# Side-chain changes in an antibody Fv designed against toxin RelE

Target, toxin RelE: MEIKPYSIDFLEDVVEKDLAALPVTIESRIGKAIQARLRINPDKLGKPLSYKLKGYFSLRVGDYRIIYRIEIPEHKVLITAVGHRKEIYKRCKIVQF

Starting Fv: VH: QVQLQESGPGLVKPSETLSLTCTVSGFLILFVILHWVRQAPGKGLEWLGVIASYGEPYYNTPFTSRLTISVDTSKNQFSLKLSSVTAADTAVYYCAREKNYYFEHWGQGTLVTVSS VL: EIVLTQSPDFQSVTPKEKVTITCRASQSIDTDLHWYQQKPDQSPKLLIKHASTLQSGIPSRFSGSGSGTDFTLTINSLEAEDAATYYCQQSSTYPFTFGQGTKLEIK

Structure prediction before any mutation:
């Protein structure tokens, strides 16, 4: 019996705003990071965040970051933000996931 | 709205390869997890396999030697190839988009008949 | 592989009555069970996800319950439009599997 990959879910704002705002040059790299990497070992691939974002992870893709939470009972990765490193953490603290 | 549409030849000769595509619209294909499910006439649903847009496919055990599932993100298409078909492969073939391990969206299905 | 056995295979039911369909898993699948309705010549339609969560847009007369190995789909007051074949599907492990189906007819 093989362990199934994590399911992937997105906050509504990520789909409507974050992904839509991605430059074309980074879109496929973000998609690959989520679909091929985060589904397998999300707790080992991303950097755990601390302080006000404790419980969340950050995965680097070039100058962009994928912010996510792992929901263990559901075997799910919840993508809570995607954006440029210079802006993403400021926005996350304001929204307070 | 997410829409899925299967297409391909409705008739395939025995021993040949069945080839289908599933075209995705209304969602970024880069973030889709797609499954293939078939249903022989008058029979139940049979899960064939799954692929994420940038992941490796996983195939149901009986099909591991004959089945290929793939994706072409530039064409917004997923594909299925089943080699060495017999009459037992006659079925309606569905593509279905996964959300949280359940199938929220299904294509309309396409009947493939394997016959001489 | 996890085998799902539905019961009954077929049931003829009077409108307005309560209908219960069961799905038994060959091993524990926690709540990783989903229910679908399929009418003739149509694609399956999701009714219940994760054993008991009603899908958006599905009438409240449908409900699901269970965990582990025994699961139930209930239609509290059958409507004529509920004549269909119903399938359970597990997602606990690959390969995903479906029950053999339960056909409901209106009498």

Every structure and binding outcome here is computed, and none has been measured. Binder residues are marked HC (heavy chain) or LC (light chain) and numbered sequentially along each chain; residues without a chain label belong to RelE.

The site has a hydrophobic side and a more polar one. In the starting model, CDR-H1 covers RelE F10, V15, L19, I30 and I34, while its backbone hydrogen-bonds to Q35. CDR-H2 lies along the helix that carries Q35, with HC Y54 against S28, G31 and K32. On the polar side, CDR-H3 reaches strand residues S7 and H75, and the light chain meets the N-terminal loop, where LC D32 forms a salt bridge with K4.

## HC I33L

Binding-wise, the HC I33L variant is predicted to be severely impaired. The original isoleucine rests against RelE R39, whereas the leucine candidate cannot be placed reliably on the target. The two side chains are the same size, so shape is the likely cause: moving the branch outward from the beta carbon may put bulk where it does not fit. The change is dropped.

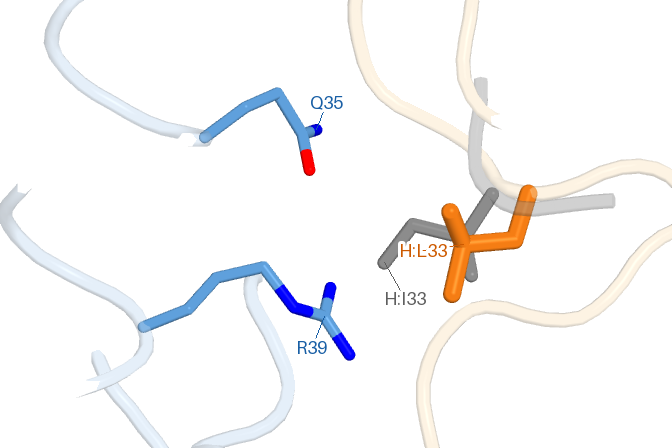
HC I33L beside RelE Q35 and R39, with the old side chain in gray, the new one in orange and target residues in blue. Each close-up shows one of several predicted models, with close polar atoms joined by dashes; the description keeps to bonds found in a majority of the models.

## HC S53D

In silico, HC S53D should sharply lower affinity for RelE. Serine only grazes Q35, yet with aspartate the model settles on no dependable complex. The contacts do not explain so large a loss, though a charge partly shielded from water could be costly. Serine stays.

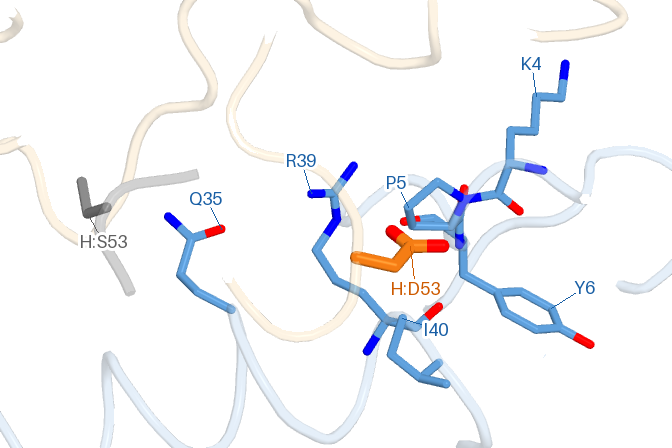
HC S53D laid onto the earlier design's pose, with RelE K4, P5, Y6, Q35, R39 and I40.

## HC Y58I

Computationally, the binder carrying HC Y58I binds comparably to the parent sequence. Tyrosine lies against RelE E2, which isoleucine scarcely reaches, and elsewhere HC N100 gains a hydrogen bond to S7. Either the ring contributes little or the new bond offsets its loss. The change is not carried forward.

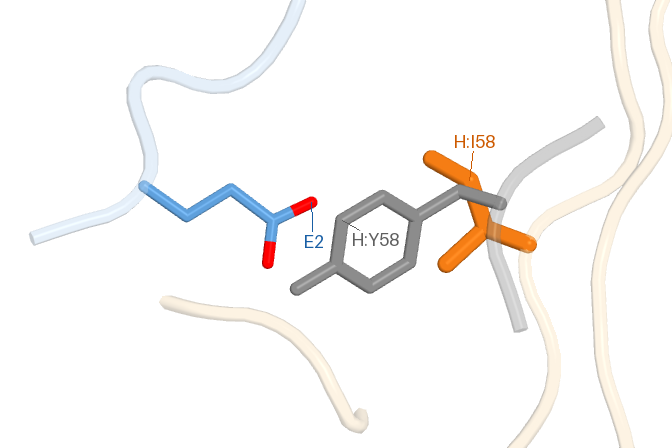
HC Y58I beside RelE E2.

## HC Y101E

Modelled binding of the HC Y101E variant is greatly impaired. This CDR-H3 tyrosine fits against RelE K4, S7 and H75 and hydrogen-bonds to the backbone of P5, S7 and H75. With glutamate, no credible binding arrangement emerges. A carboxylate might seem suited to nearby K4, but it probably cannot replace a broad ring tipped with a hydroxyl that both donates and accepts hydrogen bonds. Tyrosine is retained.

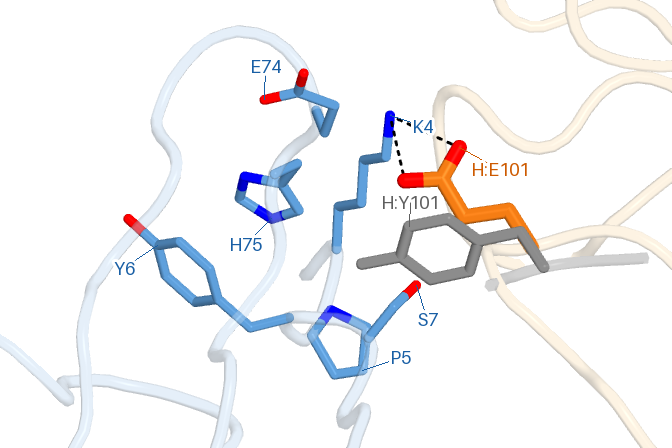
HC Y101E among RelE K4, P5, Y6, S7, E74 and H75.

## HC N100Q

HC N100Q is expected to lower affinity for the target. Asparagine makes only glancing contact with RelE S7, I8, D9 and K76, and the glutamine candidate's placement is uncertain. Since the amide is preserved, the extra length is the plausible problem beside these strands. The parent sequence stands.

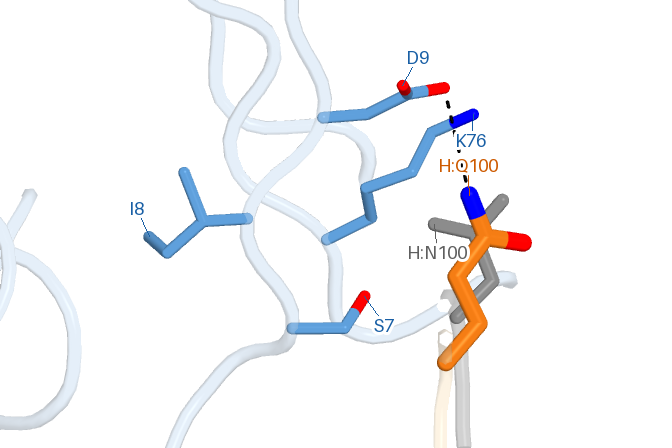
HC N100Q near RelE S7, I8, D9 and K76.

## HC I33V

By computation, the binder carrying HC I33V compares favorably with the parent sequence. Isoleucine presses on RelE R39, while valine just brushes Q35 and R39, so added contact does not account for the gain. Taken with the leucine result, this suggests a tight spot that suits a compact, beta-branched side chain. HC I33V joins the parent sequence.

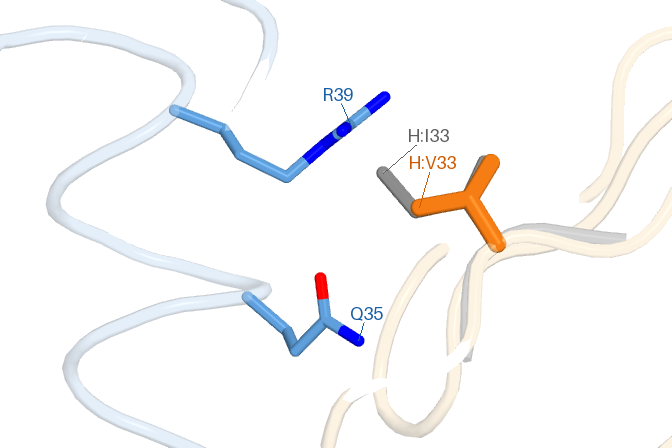
HC I33V beside RelE Q35 and R39.

## LC Y94Q

For binding, the LC Y94Q variant is predicted to fall far below the new parent sequence. Tyrosine sits against RelE P5, and glutamine leaves the complex without a trustworthy model. Aromatic rings pair well with proline, and a flexible amide probably offers a poor substitute for that flat surface. The change is discarded.

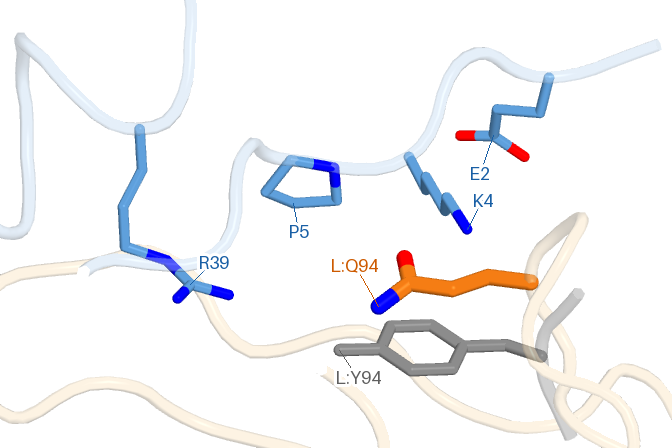
LC Y94Q with RelE E2, K4, P5 and R39.

## HC L28K

In silico, HC L28K should raise affinity for RelE. In the parent sequence, leucine is only marginally in contact with L19 and E27. Lysine forms a salt bridge with E27, and the gain likely comes from replacing an underused hydrophobic group with a charge that complements the helix. HC L28K is carried forward alongside HC I33V.

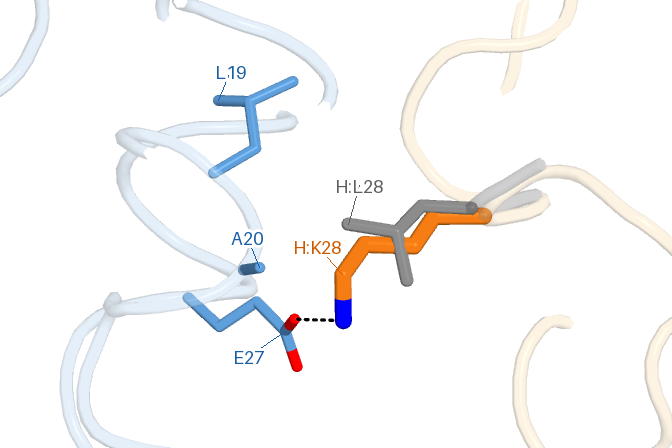
HC L28K near RelE L19, A20 and E27.

## LC T93S

Computationally, the LC T93S candidate binds about as well as the parent sequence. Threonine and serine both skim RelE E2, so the methyl group appears dispensable. HC A52 loses its packing against Q35 and R39 with no evident net cost. Threonine stays.

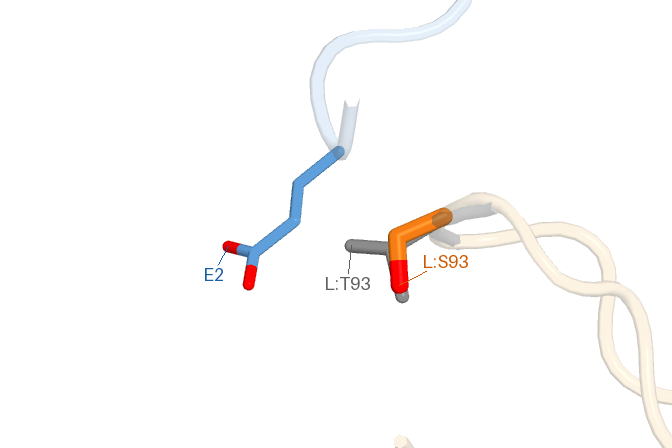
LC T93S beside RelE E2.

## LC S91E

Predicted binding is impaired in the LC S91E variant. Serine hydrogen-bonds to RelE K4 through its backbone, and glutamate keeps that bond while adding a salt bridge to the same lysine. The contacts alone would suggest a gain. One possibility is that, with LC D32 already paired to K4, a second carboxylate costs more in repulsion and lost hydration than it returns. The change is not kept.

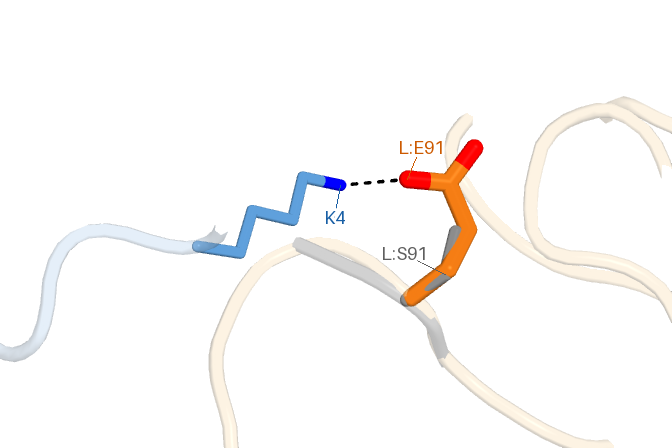
LC S91E beside RelE K4.

## HC N100F

According to the model, HC N100F should reduce affinity. Phenylalanine lies firmly against RelE D9 and K76, which asparagine hardly meets. Elsewhere, however, HC F27 loses its packing with V15, HC Y54 loses its packing with G31, and the HC V32 backbone gives up its hydrogen bond to Q35. The ring may shift the Fv on its site, consistent with the penalty for the longer glutamine. Asparagine remains.

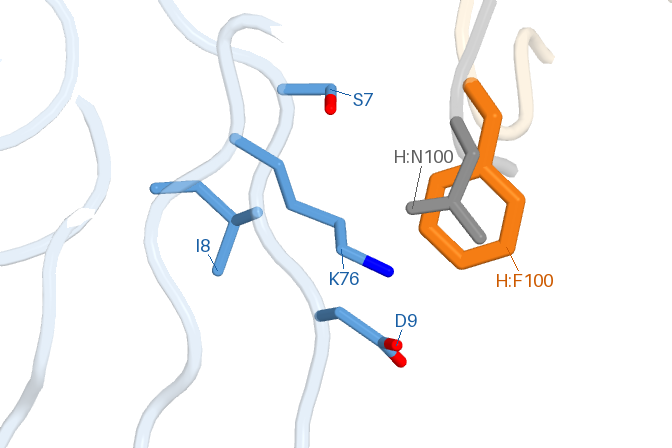
HC N100F near RelE S7, I8, D9 and K76.

## HC V33Q

In computed binding, the HC V33Q candidate compares very unfavorably with the parent sequence. Valine sits lightly beside RelE Q35 and R39; glutamine could in principle hydrogen-bond to either, yet yields no convincing complex. Like leucine, it lacks a beta branch and carries its bulk farther out, which supports the idea of restricted space. Valine is retained.

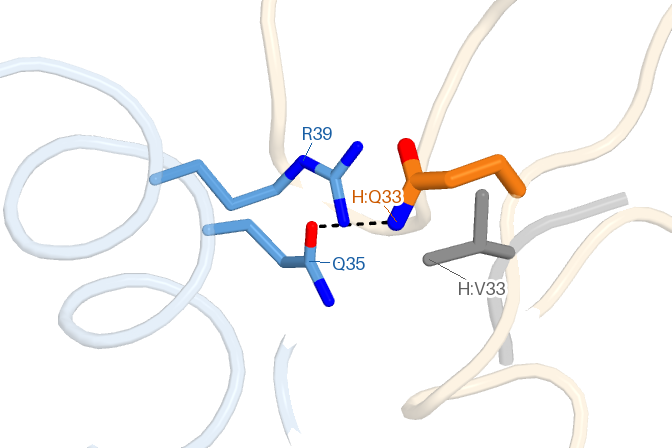
HC V33Q beside RelE Q35 and R39.

## HC F31I

Binding-wise, the HC F31I variant is predicted to be essentially unchanged. Phenylalanine spans RelE F10, L19, I30, G31 and I34, while isoleucine keeps only F10. The backbone hydrogen bonds from HC positions 31 and 32 to Q35 disappear, as does the packing of HC F27 with V15. HC L30 gains contact with L19, which may partly compensate, so the patch seems not to require an aromatic ring. The parent sequence keeps phenylalanine.

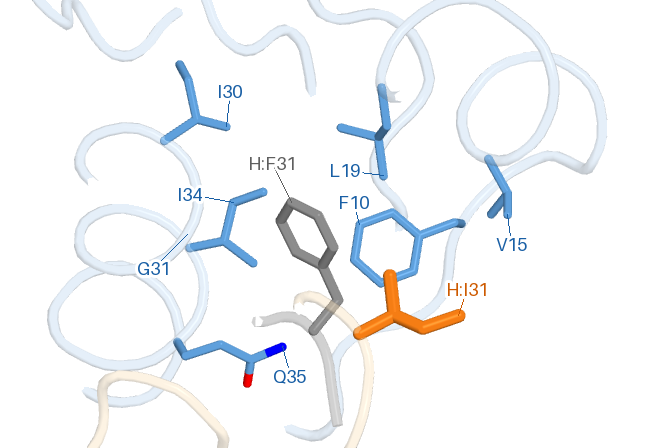
HC F31I among RelE F10, V15, L19, I30, G31, I34 and Q35.

## HC N100S

In silico, HC N100S should not appreciably alter affinity. Serine replaces asparagine's faint contacts with a hydrogen bond to RelE D9, while HC V33 gains packing with R39 and HC Y101 with Y6. These additions bring no clear benefit. Set against glutamine and phenylalanine, the result suggests that staying small matters most here. The change is not adopted.

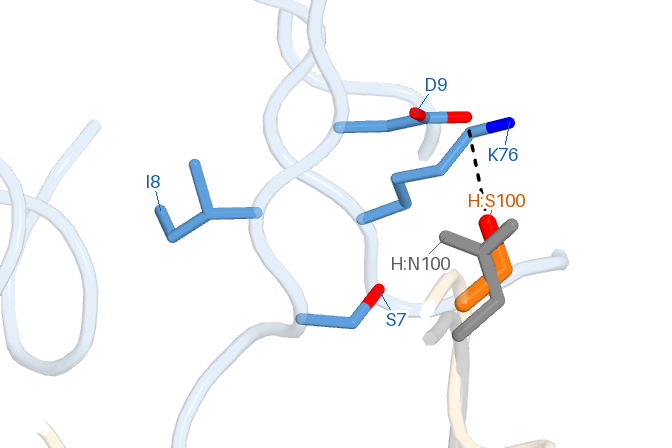
HC N100S near RelE S7, I8, D9 and K76.

## HC F31M

Computationally, the binder carrying HC F31M binds more favorably than the parent sequence. Methionine keeps RelE F10 and L19 and adds V15, giving up I30, G31 and I34. Its neighbor HC L30 trades E27 for F10, L19 and G31. As with isoleucine, HC positions 31 and 32 lose their backbone bonds to Q35, and HC F27 loses V15. Unlike isoleucine, the flexible methionine reaches V15 itself and may let HC L30 settle more fully into the patch. The change is kept.

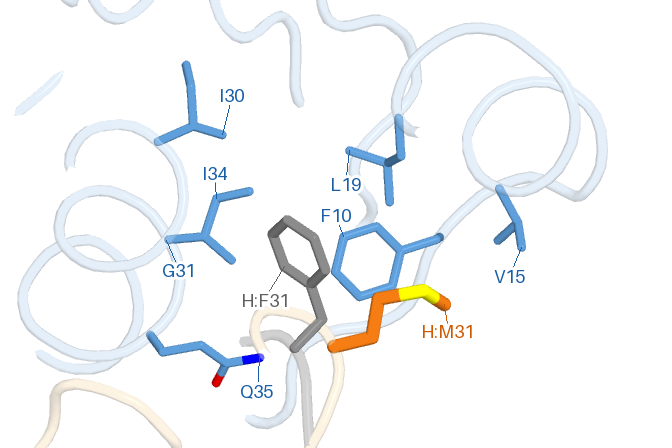
HC F31M among RelE F10, V15, L19, I30, G31, I34 and Q35.

## HC L28K + HC F31M + HC I33V

The best candidate overall carries HC L28K + HC F31M + HC I33V and an unchanged light chain. It is predicted to bind far better than the starting Fv, and its interface is modelled with confidence.

Final Fv: VH: QVQLQESGPGLVKPSETLSLTCTVSGFKILMVVLHWVRQAPGKGLEWLGVIASYGEPYYNTPFTSRLTISVDTSKNQFSLKLSSVTAADTAVYYCAREKNYYFEHWGQGTLVTVSS VL: EIVLTQSPDFQSVTPKEKVTITCRASQSIDTDLHWYQQKPDQSPKLLIKHASTLQSGIPSRFSGSGSGTDFTLTINSLEAEDAATYYCQQSSTYPFTFGQGTKLEIK

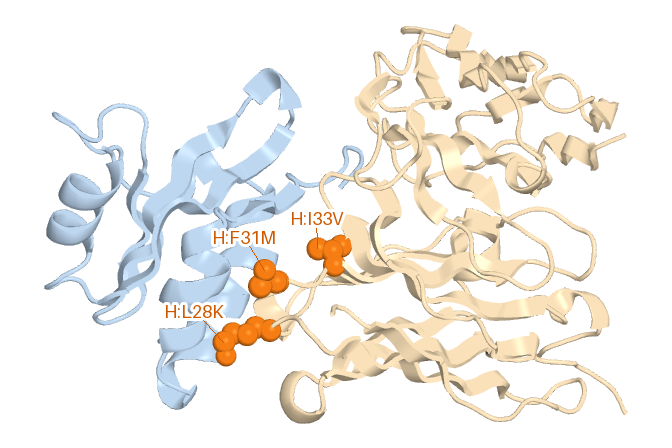
The whole final complex, with RelE in pale blue, the binder in pale orange and the side chains of HC L28K + HC F31M + HC I33V as orange spheres.

## What RelE wants from a binder

On the hydrophobic side, the predictions favor adaptable nonpolar side chains, with HC L30 and HC M31 together covering RelE F10, V15 and L19. They also favor a positive charge at the rim, where HC K28 pairs with E27. Along the helix, the HC L30 backbone bonds to Q35, and HC A52 and HC Y54 supply packing, though these positions are untested by substitution.

On the polar side, the predictions favor two tyrosines: HC Y101 against K4, S7 and H75, and LC Y94 against K4 and P5. LC D32 and the LC S91 backbone hold K4. HC position 100 does best with a small polar residue, asparagine or serine, either of which can hydrogen-bond to D9, and HC position 33 does best with valine. HC Y58 and LC T93, near E2, tolerate the changes tried.

The predictions disfavor leucine or glutamine at HC position 33, larger residues at HC position 100, acidic residues at HC position 53 or LC position 91, and flexible polar replacements for HC Y101 or LC Y94. An added contact or salt bridge does not by itself ensure better predicted binding, so each change is best judged across the whole interface.